# Designing a minibinder against ribosomal RNA small subunit methyltransferase E

The target is ribosomal RNA small subunit methyltransferase E from unclassified Candidatus Margulisiibacteriota, possibly a single domain of it.

Target sequence: MKRVFIKSDSLYTENTLIFKEDNLHYLKNVLRVRENERIQAVDSSKHITYEATISHISKAIVKAEIISSVQADIQDQITISIIQGIPKSQKMDYIIQKCTEIGADQFYPLASKRCIPDISLKKDKKIARWQKISSEAAKQSRRITVPDIHEPVAIGNLQNIFAHHDINIILWEEENAMTLKQALKQKTPKSISLTIGPEGGFEQEEIVKMVDYGGIPVTIGNTILRTETAPIAVCAMLTYEYRL

Starting binder sequence: SESDAIDNALWKQFNAKSHKKFKKMQRKFDRKMKKVRKKLGAAGVGGAEGAAKLEKAKKKLLKKGLRKWLRKWRKQYKKLEAALEANDALARNQ

Here is the predicted structure of the unmutated complex.
């Protein structure tokens, strides 16, 4: 099911969601939604997820009729989102399992240029499998909520995602990039996204786009971590710094 | 706290200035790419060869621009670091 992030302002009235400007572009041109398609609209500030059906698509607006809503009973803790370049083999399984144990709240599989696997034909099976892994890890770790596994995204989709996070970290090993320690001197964020590349890393054009969207290139420093190790280590450091 | 609010304002100013310089780097990149397209057009280079030369120039110019932006970023971060330290020192004295 396709997702869009909304703010708690006047984007909806009664039982209708109205999408304009950036969200309109995202729904029409990036997600390419159709009339009668079901979507999720997430209000992160109220911790509400709306399920809605697209009722109208025009040049100026998209409308969706709300079917239901779910409000999560979440403590006032920082939201951690993992945006992971899809790696080879079953490394994504391991990343989701361990980051769920540590406390990650959301996962976005990222189909970037240097990704080796092409999961487009098996997308629904992969998401279902990853959601099951997340659910089992959350159960074993006695978490209140189960992290969501989102539909795979491209670099261009990150503009919307980054706009809804206070800090957007891009792991990138570059000499003059900000260190993680420097980035974590920022106090009291309500949400952080962490973007990690596949084994081959990111193209420079991809880094430029993500920085333009508000991402901050960050290096871990001393060692080169394996693709599956990096998200786990950084997720743990985020929880240490911001959750106690 | 008041100290946290000052830190957040310093970070906001730093991020805005860093992004403004990033947009300036992008404008310089766009101007340089426009010159490359004109030079190829004047030389009659098109088709697959023209596309390959444009891609090579794009990669080279992005790498150079991004590295230059990171050096400027590092200089601005040192100013931020000093300001954060001064605020922290003031808070310890209170």
């Amino acid at each position: 099911m396709k997702r869009v992030f909304i703010k708690s302002d006047s984007l909806y009235t009664e039982n209708t969601l109205i999408f304009k400007e950036d969200n309109l572009h995202y729904l029409k041109n990036v997600l390419r939604v159709r009339e009668n398609e079901r979507i999720q609209a997430v209000d992160s500030s109220k911790h509400i997820t709306y399920e809605a059906t697209i009722s109208h698509i025009s040049k100026a607006i998209v409308k969706a009729e709300i079917i239901s809503s779910v409000q999560a009973d979440i403590q006032d803790q920082i939201t951690i989102s993992i945006i992971q370049g899809i790696p080879k083999s079953q490394k994504m399984d391991y990343i989701i399992q361990k980051c769920t144990e540590i406390g990650a709240d959301q996962f976005y599989p990222l189909a970037s240029k240097r990704c080796i696997p092409d999961i487009s034909l098996k997308k629904d099976k992969k998401i279902a499998r990853w959601q099951k892994i997340s659910s089992e890890a959350a159960k074993q770790s006695r978490r209140i909520t189960v992290p969501d596994i989102h539909e795979p995204v491209a670099i261009g989709n990150l503009q919307n995602i980054f706009a809804h996070h206070d800090i957007n970290i891009i792991l990138w090993e570059e000499e003059n990039a900000m260190t993680l320690k420097q980035a974590l001197k920022q106090k009291t964020p309500k949400s952080i996204s962490l973007t990690i590349g596949p084994e081959g890393g990111f193209e420079q054009e991809e880094i430029v786009k993500m920085v333009d969207y508000g991402g901050i290139p960050v290096t871990i420093g001393n060692t080169i971590l394996r693709t599956e190790t990096a998200p786990i280590a950084v997720c743990a450091m985020l929880t240490y710094e911001y959750r106690l | 706290s008041e100290s946290d609010a000052i830190d957040n304002a310093l970070w906001k100013q730093f991020n805005a200035k860093s992004h403004k310089k990033f947009k300036k780097m992008q404008r310089k990149f766009d101007r340089k790419m426009k010159k490359v397209r004109k030079k190829l057009g004047a030389a009659g280079v098109g088709g697959a060869e023209g596309a390959a030369k444009l891609e090579k120039a794009k990669k080279k110019l992005l790498k150079k621009g991004l590295r230059k932006w990171l050096r400027k970023w590092r200089k601005q971060y040192k100013k931020l670091e000093a300001a954060l330290e001064a605020n922290d020192a003031l808070a310890r004295n209170q």

All structures and binding outcomes here are computed predictions, and none has been checked by experiment.

## 1. What happens when binder Leu70 changes to Phe?

By the model, this variant is less likely to bind than the reference, the best design so far, which here is the starting binder. Leu70, in the binder's second helix, rests against target loop residues Trp172 and Asn176. Phe also reaches target Glu174, Ala177 and Pro217, but binder Arg67 loses its salt bridge to Glu174, and binder Lys63 stops packing against target Gln204. The ring may gain contacts at its neighbors' expense.

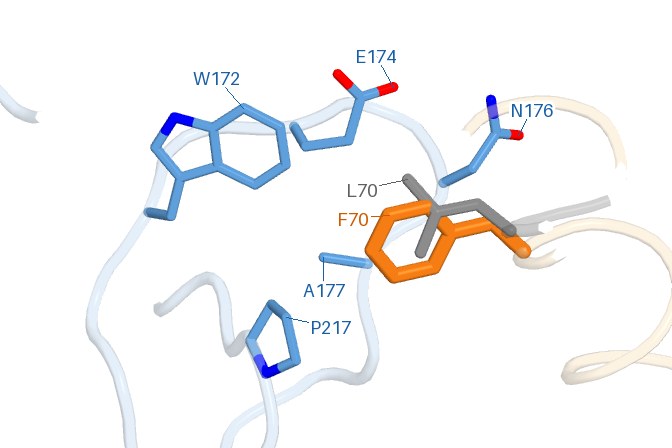
Leu70 to Phe near target Trp172, Glu174, Asn176, Ala177 and Pro217, with the old side chain gray, the new one orange and target residues blue. Throughout, dashed lines are the polar contacts of just the one model drawn; the text goes by what most predictions agree on, which may be fewer bonds.

## 2. What does binder Gln26 to Leu do?

The model rates this variant more likely to bind. Gln26, in the first helix, only grazes Val208 and Asp212 on a target helix. Leu settles against Asp212, although binder Leu66 loses contact with target Trp172. A nonpolar side chain plausibly suits this partly hydrophobic surface better than an amide. Leu26 joins the reference.

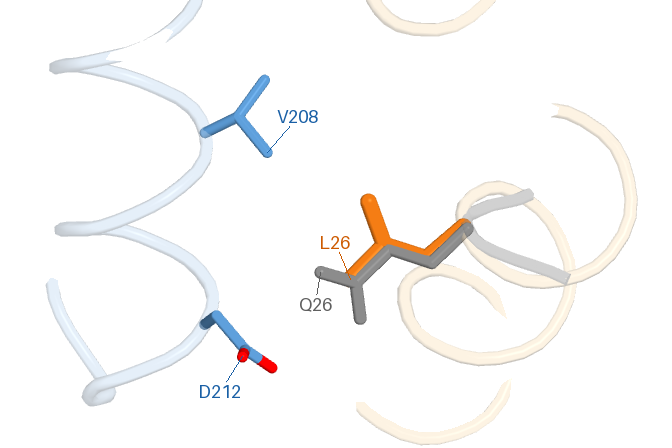
Gln26 to Leu beside target Val208 and Asp212.

## 3. How do binder Asp7 to Gln, Trp11 to Glu and Leu70 to His fare together?

Binding becomes far less likely, by the model. In the reference, Asp7 forms a salt bridge with target Lys187, Trp11 lies against target Lys185 and Gln186, and Leu70 meets target Asn176. The variant has no reliable pose from which to read new contacts. It gives up a charge pair and hydrophobic surface at once, so no single substitution can be blamed.

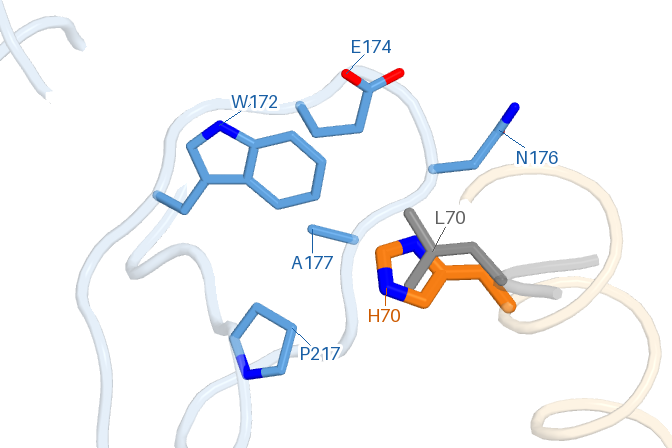
Leu70 to His with target Trp172, Glu174, Asn176, Ala177 and Pro217.

## 4. What does binder Leu70 to Phe do with Leu26 in place?

Again, the model finds the variant less likely to bind. Where Leu touches only target Asn176, Phe adds Trp172, Glu174, Ala177 and Pro217. Meanwhile, binder Trp69 leaves Pro217, and binder Lys63 loses its backbone hydrogen bond to target Gln204. Touching more of the target does not by itself improve a design.

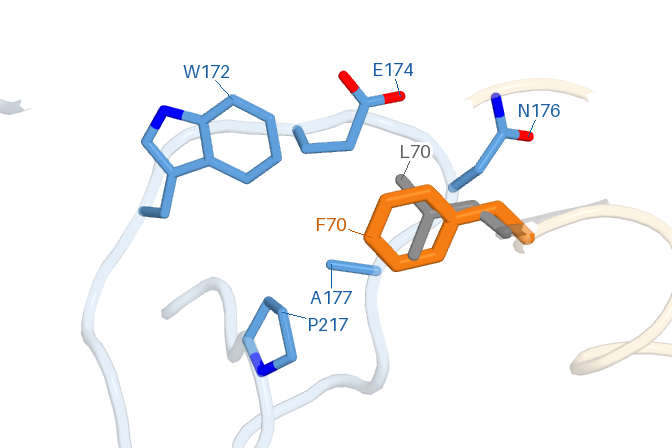
Leu70 to Phe among target Trp172, Glu174, Asn176, Ala177 and Pro217.

## 5. What follows from binder Phe22 to Pro?

The predicted chance of binding falls sharply. Phe22 extends from the first helix onto target Val208, Val211 and Asp212, and with Pro the model cannot place the binder with confidence. Proline removes the aromatic cover over the valines and lacks the backbone NH that a helix needs. Either effect could be responsible.

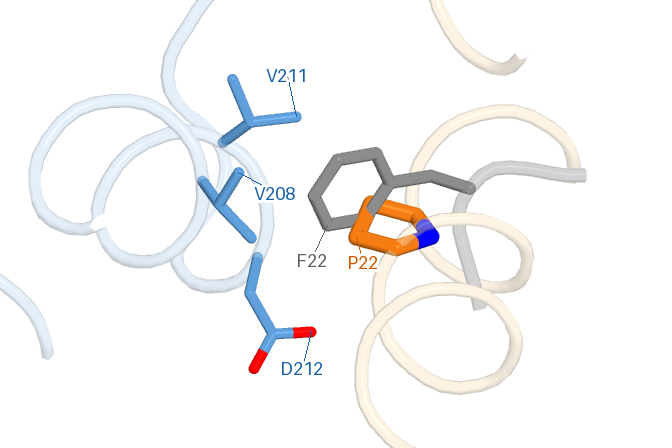
Phe22 to Pro opposite target Val208, Val211 and Asp212.

## 6. How does binder Arg74 to Asn compare?

This variant is less likely to bind, according to the model. Arg74, in the second helix, lies against target Asn176. Its shorter replacement hydrogen-bonds to that residue's backbone, and binder Asp88 gains a salt bridge with target Lys187. These gains do not explain the decline, though losing a long, positive side chain near an acidic loop may matter.

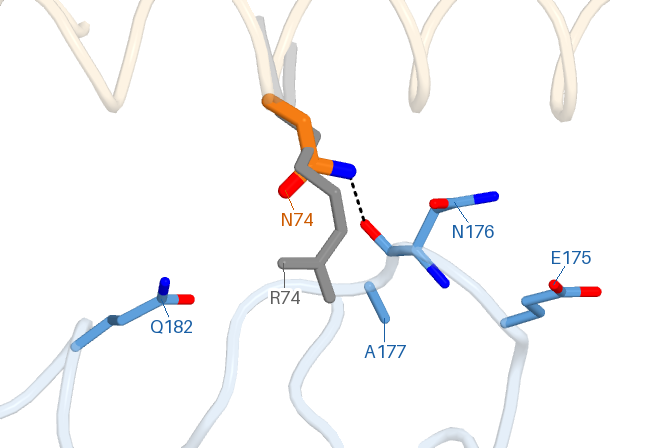
Arg74 to Asn near target Glu175, Asn176, Ala177 and Gln182.

## 7. What is the effect of binder Trp11 to Tyr?

The modeled likelihood of binding is about the same. Trp11, in the first helix, contacts target Lys185 and Gln186, while Tyr keeps Lys185 and hydrogen-bonds to the backbone of target Ala183. Binder Asn8 shifts its hydrogen bond from target Thr188 to the Lys187 backbone. Binder Leu84 gains contact with Lys185 as binder Glu81 loses its salt bridge there. The trades appear to balance, and the reference keeps Trp.

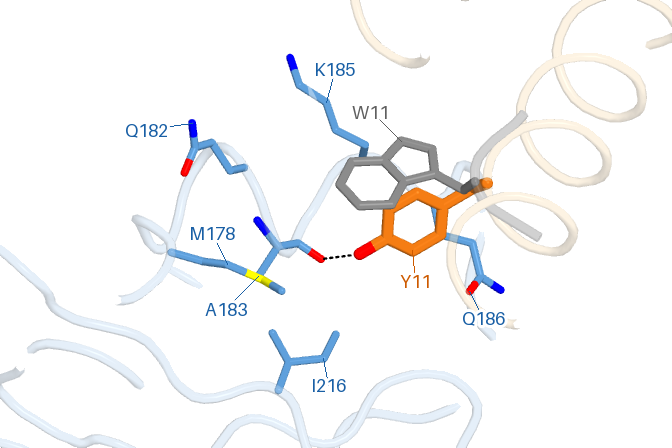
Trp11 to Tyr with target Met178, Gln182, Ala183, Lys185, Gln186 and Ile216.

## 8. What comes of binder Phe14 to Ile, His19 to Tyr and Arg74 to Lys?

Together they make binding more likely, by the model. His19, in the first helix, simply rests on target Asp212, whereas Tyr also hydrogen-bonds to its side chain and backbone. Ile14 loses the faint contact Phe had with target Met178, and Lys74 only brushes target Asn176. Elsewhere, binder Leu26 reaches target Val208 and binder Leu62 reaches target Gln204, while binder Asp7 loses its salt bridge.

Tyr19 is an appealing explanation, since its hydroxyl can donate a hydrogen bond to a carboxylate, but no variant tests it alone. All three substitutions enter the reference.

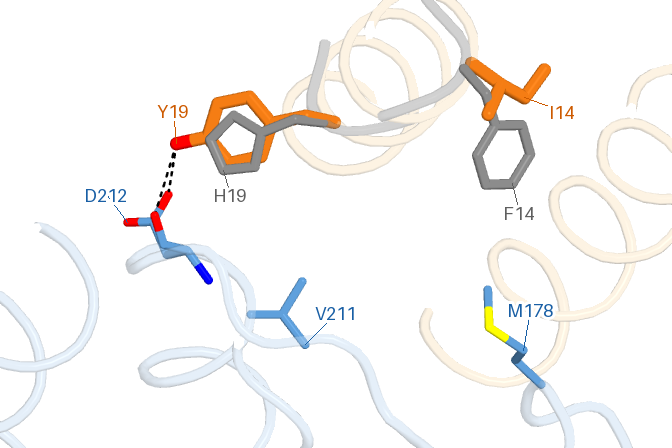
His19 to Tyr and Phe14 to Ile with target Met178, Val211 and Asp212.

## 9. What happens with binder Leu70 to Arg?

The model makes this variant far less likely to bind. Leu70 now nestles among target Trp172, Glu174, Asn176 and Ala177. Arg keeps Trp172 and Ala177 and hydrogen-bonds to the backbone of target Glu175, while binder Arg67 gains a salt bridge to Glu175. However, binder Trp11, Leu26 and Leu66 lose contact with target Met178, Val208 and Gln204, respectively. Like Phe, Arg seems to disturb a fit that compact Leu allows.

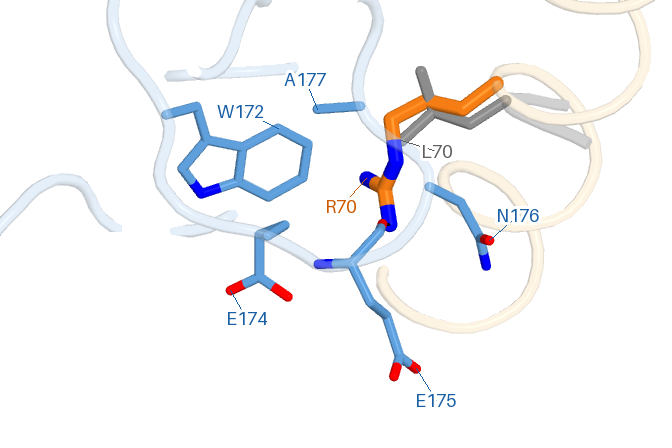
Leu70 to Arg beside target Trp172, Glu174, Glu175, Asn176 and Ala177.

## 10. How do binder Leu26 to Tyr, Lys63 to Asn and Trp69 to Ile combine?

Binding is much less likely in the model. Tyr26 preserves Leu's contact with target Val208, and Asn63 adds hydrogen bonds to target Gln204, where Lys only packs. Ile69, however, loses Trp's hold on target Val211 and Pro217. Binder Trp73 and Leu70 pick up those residues, but binder Tyr19 loses its bond to the target Asp212 side chain. Removing the broad Trp ring is a plausible cause, though it is not isolated.

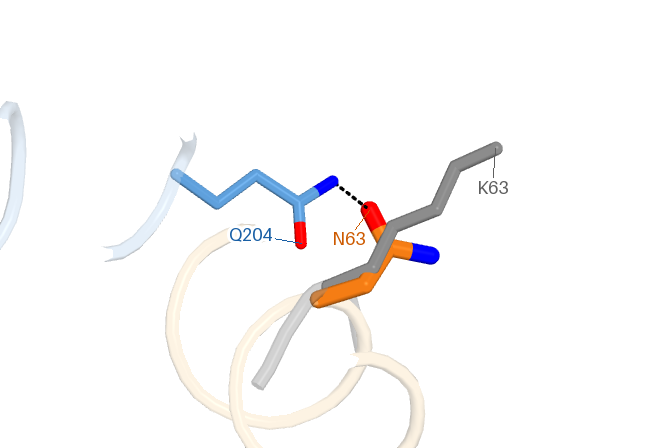
Lys63 to Asn next to target Gln204.

## 11. What does binder Phe22 to Tyr do?

By the model, the variant is far less likely to bind. Phe22 covers target Val208, Val211 and Asp212, while the Tyr variant yields no dependable pose. The only addition is a hydroxyl, which may be crowded or buried without a partner. Together with the Pro result, this suggests a closely fitted site for a nonpolar ring.

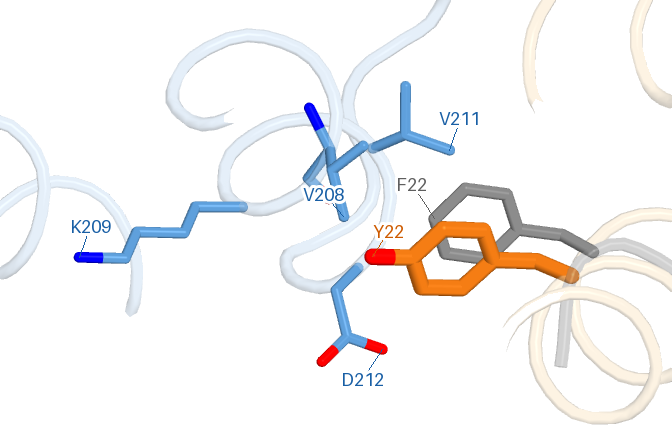
Phe22 to Tyr, laid onto the reference's pose, with target Val208, Lys209, Val211 and Asp212.

## 12. How does binder Leu66 to Met fare?

The model sees essentially no change in the likelihood of binding. Leu66, in the second helix, contacts target Trp172, Gln204 and Val208. Met retains Trp172 and Val208, although binder Asn8, Leu26 and Leu62 each give up some contact. A flexible hydrophobic side chain of similar size apparently serves as well. Leu stays in the reference.

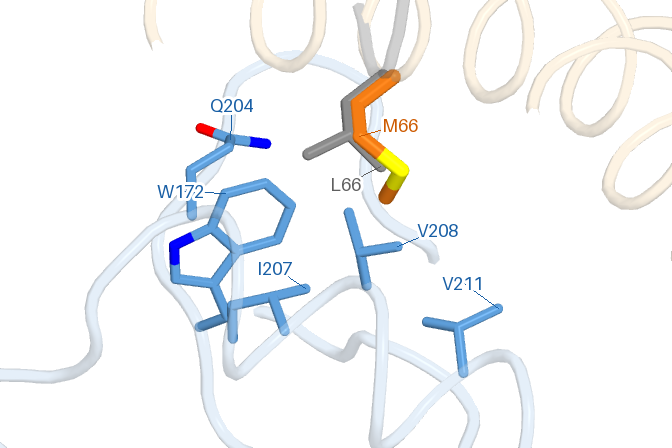
Leu66 to Met among target Trp172, Gln204, Ile207, Val208 and Val211.

## 13. What results from binder Asn8 to Asp, Arg67 to Lys and Leu70 to Gln?

This combination is predicted to be less likely to bind. Asp8 keeps Asn's hydrogen bonds to target Lys187 and Thr188 and adds one to the Thr188 backbone. Lys67 loses Arg's salt bridge with target Glu174, and Gln70 retains only target Asn176 from Leu's contacts with that loop. A looser grip on the loop may outweigh the gain, but the effects cannot be separated.

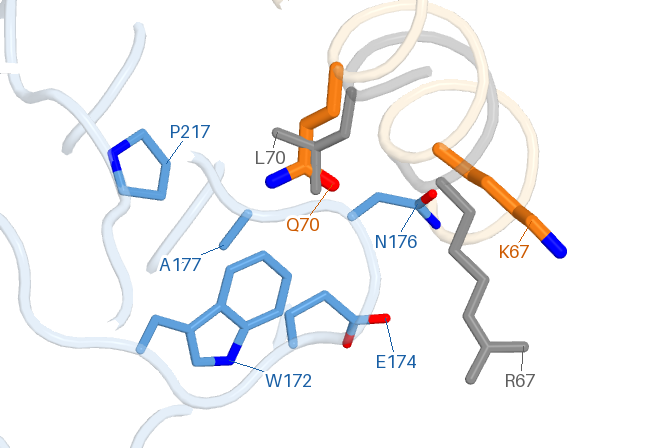
Leu70 to Gln and Arg67 to Lys with target Trp172, Glu174, Asn176, Ala177 and Pro217.

## 14. What about binder Lys58 to Tyr, Leu70 to Trp and Trp73 to Val?

The modeled chance of binding drops steeply. In the reference, Lys58 forms a salt bridge with target Glu205, Leu70 fits against the target's Trp172 loop, and Trp73 skims target Met178. No trustworthy pose emerges for the variant. Lost charge pairing and extra bulk at position 70 are both candidate causes.

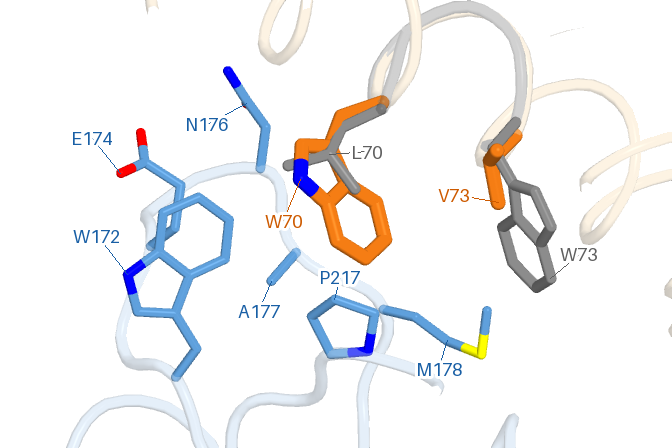
Leu70 to Trp and Trp73 to Val with target Trp172, Glu174, Asn176, Ala177, Met178 and Pro217.

## 15. What do binder Trp11 to Leu, Leu62 to Gln and Leu70 to Arg do together?

They leave the binder much less likely to bind, by the model. In the reference, Trp11 spans target Met178, Lys185 and Gln186, Leu62 lies on target Gln204 and Glu205, and Leu70 meets the Trp172 loop. The variant's placement is too uncertain to give contacts. Arg70 alone already causes a large predicted decline, so little can be learned about its companions.

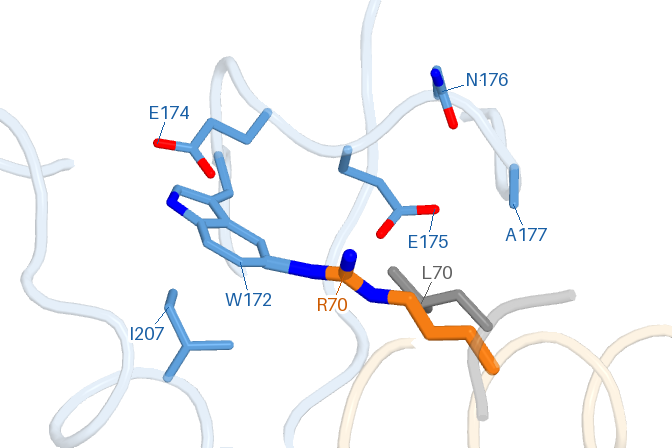
Leu70 to Arg with target Trp172, Glu174, Glu175, Asn176, Ala177 and Ile207.

## 16. What is the effect of binder Lys23 to Asn?

The model judges binding less likely. Lys23 reaches from the first helix to form a salt bridge with target Asp212. Asn, shorter and neutral, hardly reaches that residue. With no other contacts changing, the lost charge pair is the likeliest explanation.

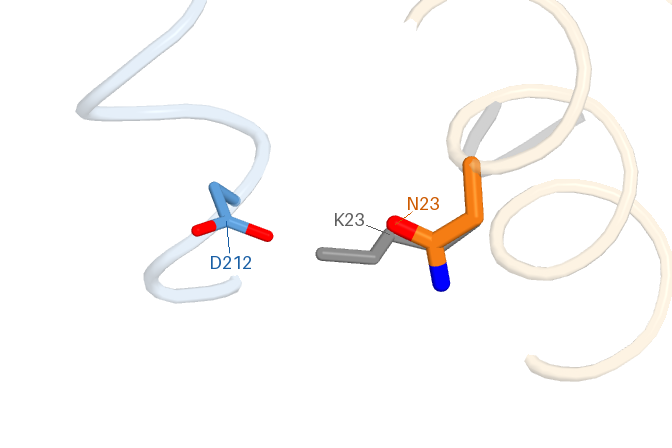
Lys23 to Asn opposite target Asp212.

## 17. How do binder Asp4 to Asn, Tyr19 to Gly and Lys58 to His compare?

The variant is far less likely to bind, the model predicts. In the reference, Asp4 touches target Lys187, Tyr19 hydrogen-bonds to target Asp212, and Lys58 pairs with target Glu205. The variant has no well-defined pose. Gly removes a side chain and tends to destabilize helices, while His is mostly uncharged, but the share of each substitution is unknown.

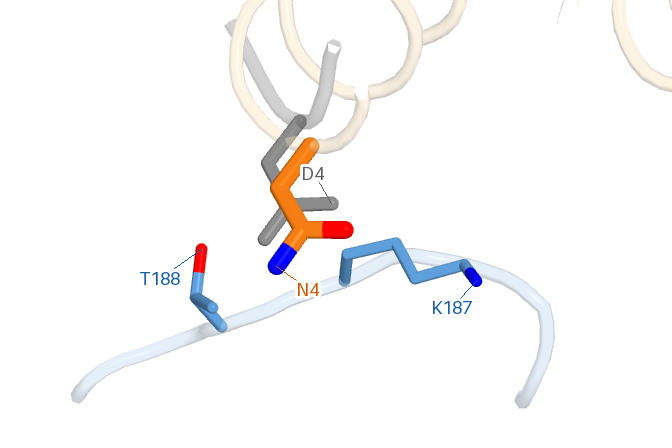
Asp4 to Asn near target Lys187 and Thr188.

## What this target wants from a binder

The best design is variant 8, which carries Phe14 to Ile, His19 to Tyr, Gln26 to Leu and Arg74 to Lys. By the model, it is far more likely to bind than the starting binder, and its interface is predicted with confidence.

Final binder sequence: SESDAIDNALWKQINAKSYKKFKKMLRKFDRKMKKVRKKLGAAGVGGAEGAAKLEKAKKKLLKKGLRKWLRKWKKQYKKLEAALEANDALARNQ

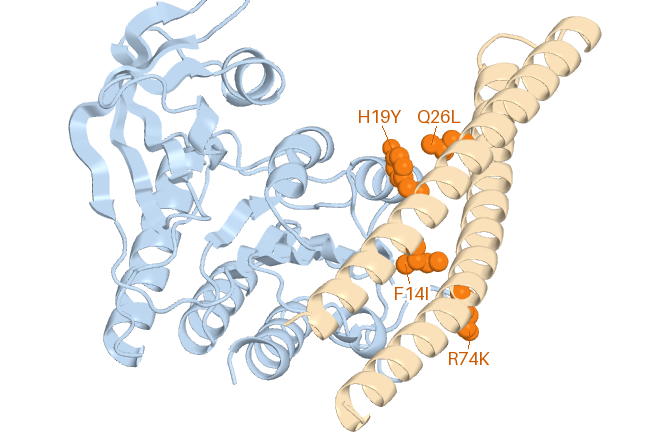
The final complex, with the target pale blue, the binder pale orange and side chains that differ from the start as orange spheres.

The predictions favor hydrophobic cover over target Val208 and Val211, supplied by binder Phe22, Leu26, Trp69 and Leu or Met at position 66. They also favor compact Leu70 against the target's Trp172 loop. Binder position 11, beside target Lys185, accepts either aromatic residue tried, Trp or Tyr.

Around these contacts, the predictions favor long, positive side chains facing the target's acids. The clearest case is binder Lys23 with target Asp212. Binder Tyr19 at Asp212, Lys58 at Glu205 and Arg67 at Glu174 also look useful, though they are tested only in combinations.

The predictions argue against Pro or Tyr at binder position 22, Phe or Arg at 70, and Asn at 23 or 74. An added contact is worth little if it unsettles the packing around it.